# A nanobody against a Lysobacter STAS/SEC14 domain-containing protein

The binder is a 122-residue nanobody, and its target is a STAS/SEC14 domain-containing protein from Lysobacter. Nothing here has been tested at the bench: all structures and effects on binding are a model's predictions.

Target: MDAPKVPFEVTFQLSGKRLRAEISGVHDTWEVMLSRWMDIADEVRRRRPTQLLVVDRMAGNPMAPGDRQRFIAALIGQGLEGVRIAYVEAHDDRIPLAESVEILARERGYAVRVFGNEAAASVWLTYGEE

Starting nanobody: QVQLVESGGGSVQPGESLRLSCQASGRSISNFMMAWYRQAPGKQRELVARILTDGFERYGDSAWGRFTISRDNTRNTVYLQMTSLNVEDTAVYYCNGIDLGDVDPDSVPDYWGRGTQVTVSS

Modelled complex:
């Protein structure tokens, strides 16, 4: 049996209008994070959901403050602008960083919110404004 | 002025192999996130494969298990080795590069080649 390609560490599940993406792995640089979000954007373009639930289970170092603007800039025009996005951060100590990225993304017109658990995110996607 | 030029496309029969090349000029691609996308008639452009600056590879569903992306920074070139081709692989294949090097936070340049046609028919 040939050695398999390394499995992709973003998995997707489409349920109605909601696309769920789960991100996992141990290396957490802004390039790796961007690559994963590009894969999410590719899937959003293909499936055309109205709701995106991103569950981030990454281990490793969080994105450095200097990379946050570049991360958001690289995602402009990739298809995420018309989708309601709920981002679930599995590590409680990383929520303030995720919220700082949320603020920058919302300034660029994204409909995004950060949550500490998937249940809260799911409620917001169902009942939140817009 | 970065340019990406694809080559190696052509017509083949099902089951055959092709190797595509993407030659970059104007700047070293050592800090680029490089990718191959494809677009068949009447379909949306889709990811075939991506290779990060550290060599990590990511494959789209259509390519997984059959195609291999690689890079040679000393030749400023990215490759796509395609095997077990079938009719659904008929498309224009595009090289894409995103410059992660000396980027302004408000401007992350990306570059696209003009594409190379791959046709698989019996």

Residues are numbered sequentially along each chain, not by an antibody scheme.

The starting design sits mainly against target helices. The binder's M33, L52, T53 and L100 gather around target E31, while its R50 forms salt bridges with target D39 and D42. In CDR3, binder V108 rests against target R70, A73 and A74, and binder D106 pairs with target R108.

Each mutant is made from and compared with the template, the best design so far.

## CDR3 and the helical face

Q: Is the V108P mutant likely to gain or lose affinity for the target?

A: Likely neither; predicted affinity holds, and the template stays. Proline gives up valine's contacts with target R70, A73 and A74, and binder D106 parts from target R108. The nanobody repositions, however, bringing its R50 to target S35 and its E57 to target K5, which may compensate.

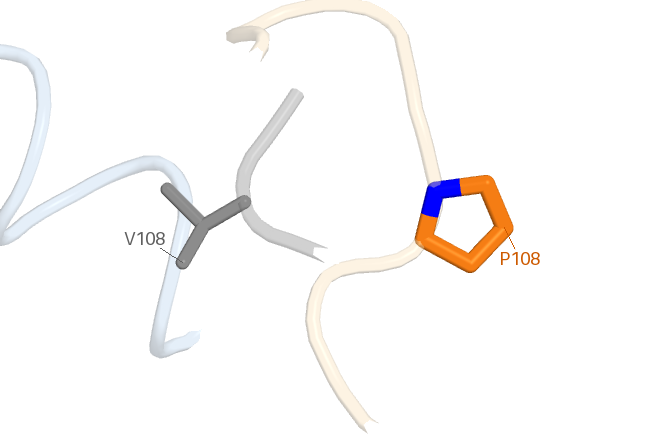
V108P, with the old binder laid onto the new pose, the old side chain gray and the new one orange; target residues, blue in close-ups, are too distant to appear here. These views use one predicted model apiece and draw its polar contacts as dashes; only those that persist from model to model count as bonds in the text.

Q: Would R50K tighten or loosen the grip on the target?

A: Loosen it greatly, the model predicts. In CDR2, R50 pairs with target D39 and D42; with lysine, no reliable binding pose emerges. Charge alone seems insufficient, perhaps because spanning these acids takes arginine's longer reach and broad guanidinium group.

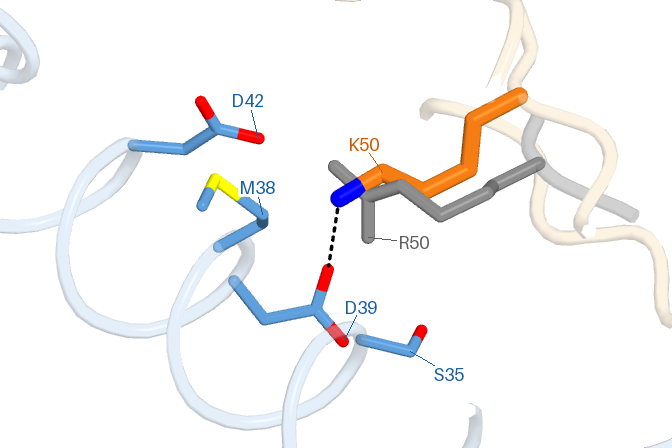
R50K beside target S35, M38, D39 and D42.

Q: Is the L100E mutant affinity-enhancing, affinity-reducing or neutral?

A: Strongly affinity-reducing, by prediction. Leucine in CDR3 lies against target W30 and E31, and the model cannot place the glutamate mutant with confidence. A carboxylate probably suits neither the tryptophan ring nor the neighboring acid.

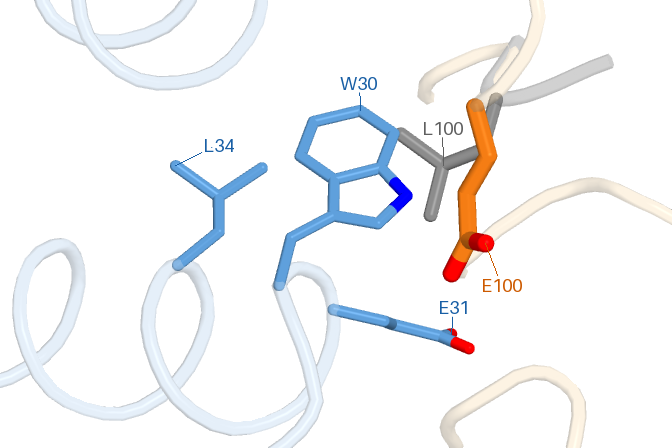
L100E laid onto the template's pose, with target W30, E31 and L34.

Q: V108F: keep or toss, binding-wise?

A: Toss; predicted binding worsens sharply. Phenylalanine still meets target A73 and A74 but loses R70, and binder D106 separates from target R108. Binder D61 gains a salt bridge to target R46 but also nears the like-charged E43. Since proline was tolerated, the trouble is probably the ring's bulk against the helix.

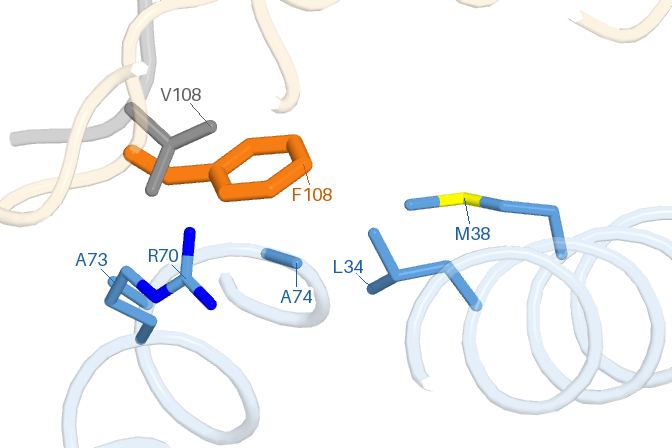
V108F among target L34, M38, R70, A73 and A74.

Q: Should I expect G101D to leave binding intact, or change it?

A: Expect it to stay intact, so the template is unchanged. The CDR3 glycine only grazes target R70, and aspartate finds no lasting partner. Binder M33 loses target E31, and binder D106 again loses target R108 without evident cost, suggesting that this salt bridge is dispensable.

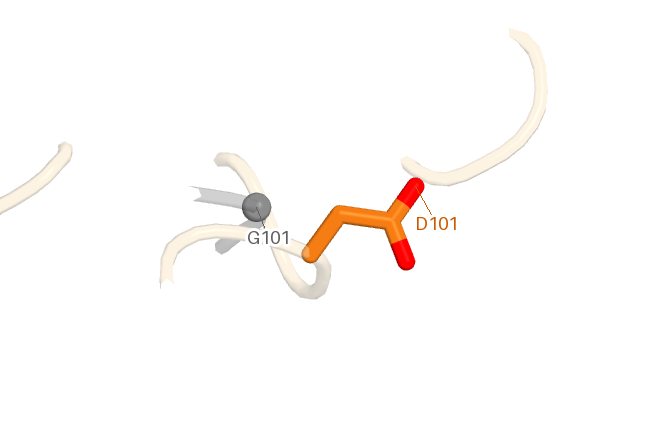
G101D, with no target residue near enough to draw.

Q: Is the L100F mutant likely to gain or lose affinity?

A: Likely to lose it, according to the model. Phenylalanine retains leucine's contacts with target W30 and E31, reaches L34 and adds a backbone hydrogen bond to R70. These gains do not explain the decline; the rigid ring may simply fit less comfortably.

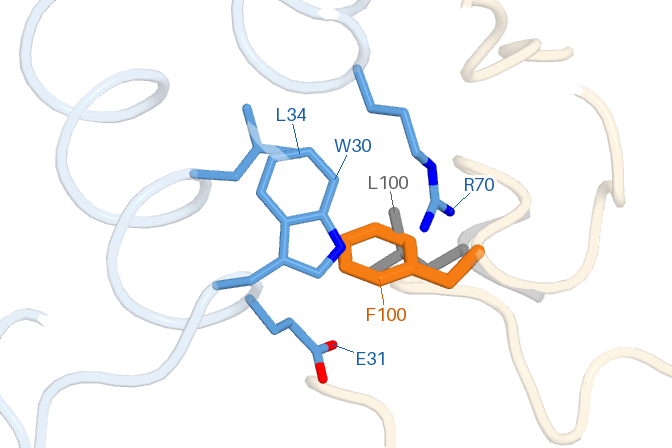
L100F with target W30, E31, L34 and R70.

Q: Would D110N tighten or loosen the grip?

A: Tighten it, in the prediction, and this mutant becomes the template. The CDR3 aspartate has no consistent partner, and asparagine merely brushes target Q78. So faint a contact explains little, though shedding a negative charge may help against a target rich in acids.

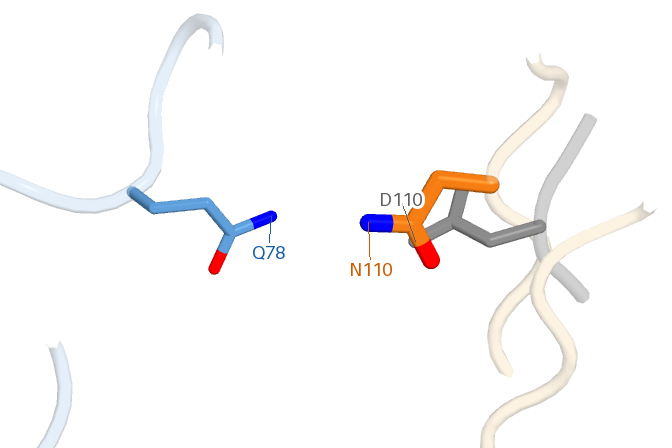
D110N near target Q78.

## CDR2 and the target's N-terminal segment

Q: Is the D54T mutant affinity-enhancing, affinity-reducing or neutral?

A: Predicted to be affinity-enhancing, so D54T joins D110N in the template. Aspartate makes no stable contact, whereas threonine lightly touches target E31. Binder L52 and R58 now reach target V6, and binder E57 forms a backbone hydrogen bond with target P4. Removing an acid near E31 plausibly eases repulsion and lets CDR2 settle.

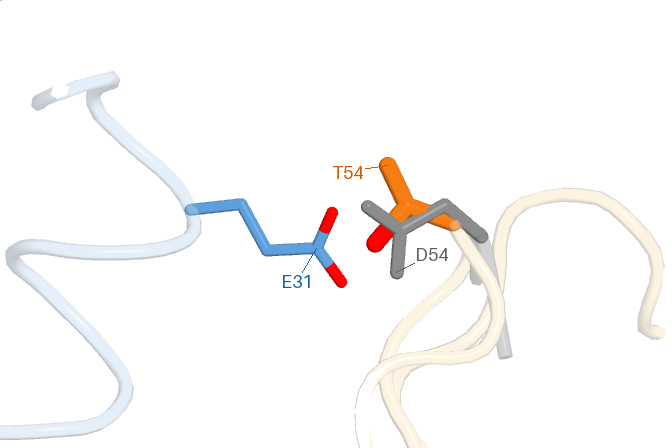
D54T near target E31.

Q: F56R: keep or toss, binding-wise?

A: Either; computed binding is about the same, and the template retains F56. Phenylalanine lies along target P4, K5, V6 and P7. Arginine loses P7 but hydrogen-bonds to the K5 backbone, apparently an even trade.

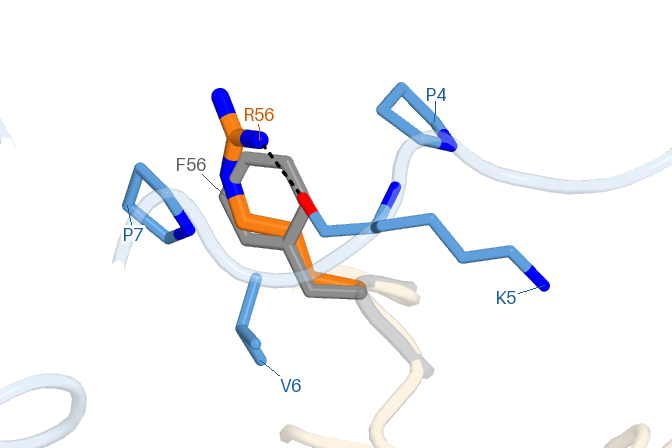
F56R along target P4, K5, V6 and P7.

Q: Should I expect L52F to leave binding intact, or change it?

A: Expect a change for the worse. Leucine nestles among target V6, E31 and S35, and phenylalanine adds V32. But binder R50 loses its salt bridge to target D42, and binder E57 its backbone bond to target P4. The larger ring seems to push its neighbors out of place.

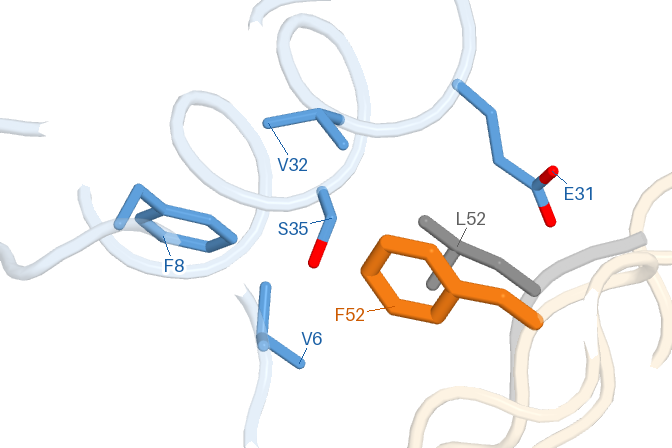
L52F among target V6, F8, E31, V32 and S35.

## Around the target's W30–D42 stretch

Q: Is the L100P mutant likely to gain or lose affinity?

A: It is predicted to lose a great deal. Leucine's packing against target W30 and E31 gives way to backbone hydrogen bonds with W30 and R70. The nanobody moves, and its L52, F56 and E57 lose contacts with the target's N-terminal segment. Alongside the glutamate and phenylalanine results, this suggests that the site needs leucine's shape as well as its hydrophobicity.

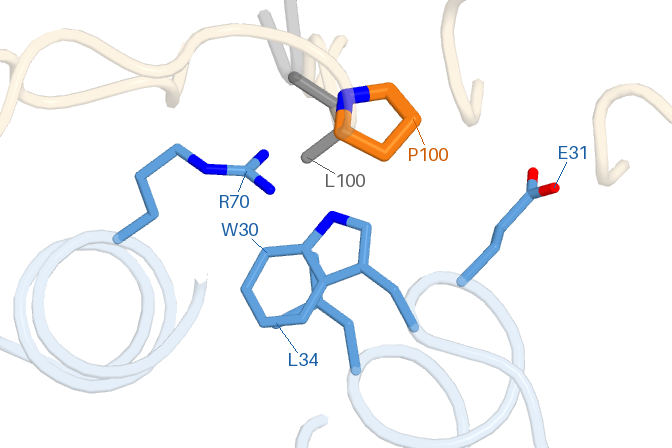
L100P with target W30, E31, L34 and R70.

Q: Would T53N tighten or loosen the grip?

A: Loosen it severely, by prediction. This CDR2 threonine nestles against target E31 and hydrogen-bonds to it through backbone and side chain; asparagine hardly reaches it. Binder I98 gains target M38, but binder M33, L52 and F56 lose target E31, V6 and K5, respectively. Threonine's geometry probably anchors the loop.

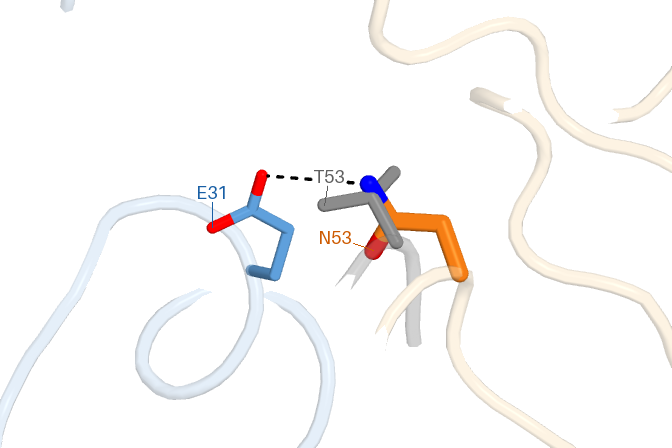
T53N beside target E31.

Q: Is the R50S mutant affinity-enhancing, affinity-reducing or neutral?

A: Strongly affinity-reducing in the model. Arginine leans on target M38 and bridges D39 and D42, while the short, uncharged serine engages none of them. Binder L52 and E57 also lose target V6 and P4, respectively. As with lysine, the likely problem is losing arginine's hold on the acidic pair.

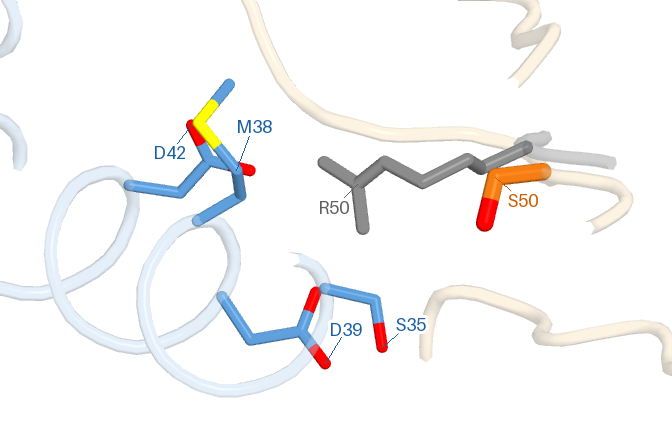
R50S with target S35, M38, D39 and D42.

## The CDR2 backbone and its neighbors

Q: E57T: keep or toss, binding-wise?

A: Keep; predicted binding improves, and E57T enters the template. Glutamate touches target A3 and pairs its backbone with those of P4 and V6. Threonine gives up A3, preserves the pairing and adds a hydrogen bond to the P4 backbone, while binder L52 gains target V32. Threonine favors extended backbones, which may steady this strand-like pairing.

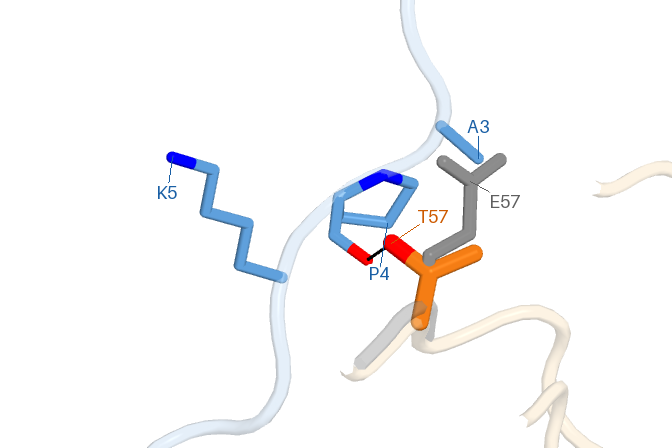
E57T beside target A3, P4 and K5.

Q: Should I expect T53K to leave binding intact, or change it?

A: Expect a change for the worse. Lysine still touches target E31 but loses threonine's hydrogen bonds and forms no salt bridge, despite its opposite charge. Binder L100 gains a backbone bond to target R70, while binder V108 loses target A73. As with asparagine, the missing bonds to E31 probably matter most.

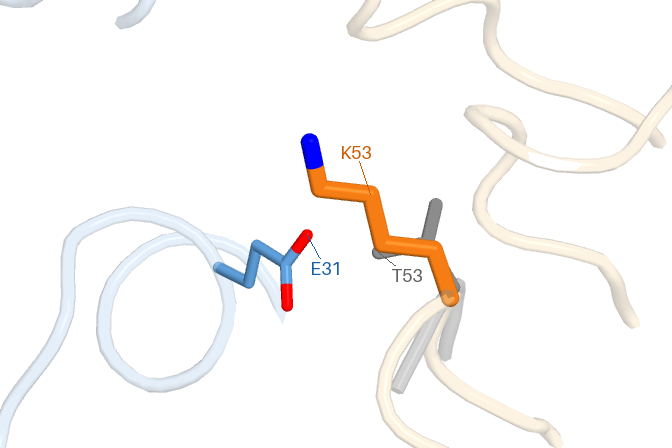
T53K beside target E31.

## The whole interface

The best design carries D54T, E57T and D110N. It is predicted to bind far better than the start, and its interface is modelled with confidence.

Final nanobody: QVQLVESGGGSVQPGESLRLSCQASGRSISNFMMAWYRQAPGKQRELVARILTTGFTRYGDSAWGRFTISRDNTRNTVYLQMTSLNVEDTAVYYCNGIDLGDVDPDSVPNYWGRGTQVTVSS

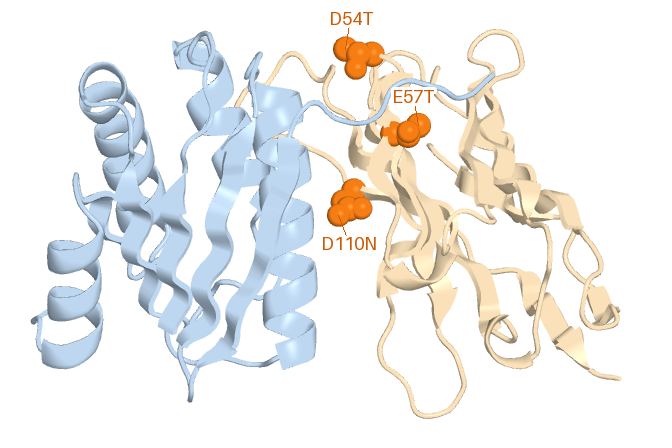
The final complex, with the target pale blue, the binder pale orange and the side chains that differ from the start as orange spheres.

## What this target wants

The predictions favor a binder anchored on the target's W30–D42 stretch: arginine at 50 for target D39 and D42, threonine at 53 to hydrogen-bond with target E31, and leucine at 100 against target W30 and E31.

Around these anchors, they favor leucine at binder position 52, threonine at 57 pairing with the target's N-terminal backbone, and a compact side chain at 108. Binder position 56 accepts phenylalanine or arginine, and 101 accepts glycine or aspartate.

They also favor neutral polar residues over acids at binder positions 54, 57 and 110. They argue against phenylalanine at 52, 100 or 108, acid or proline at 100, and replacing R50 or T53, even with a residue whose charge looks suitable.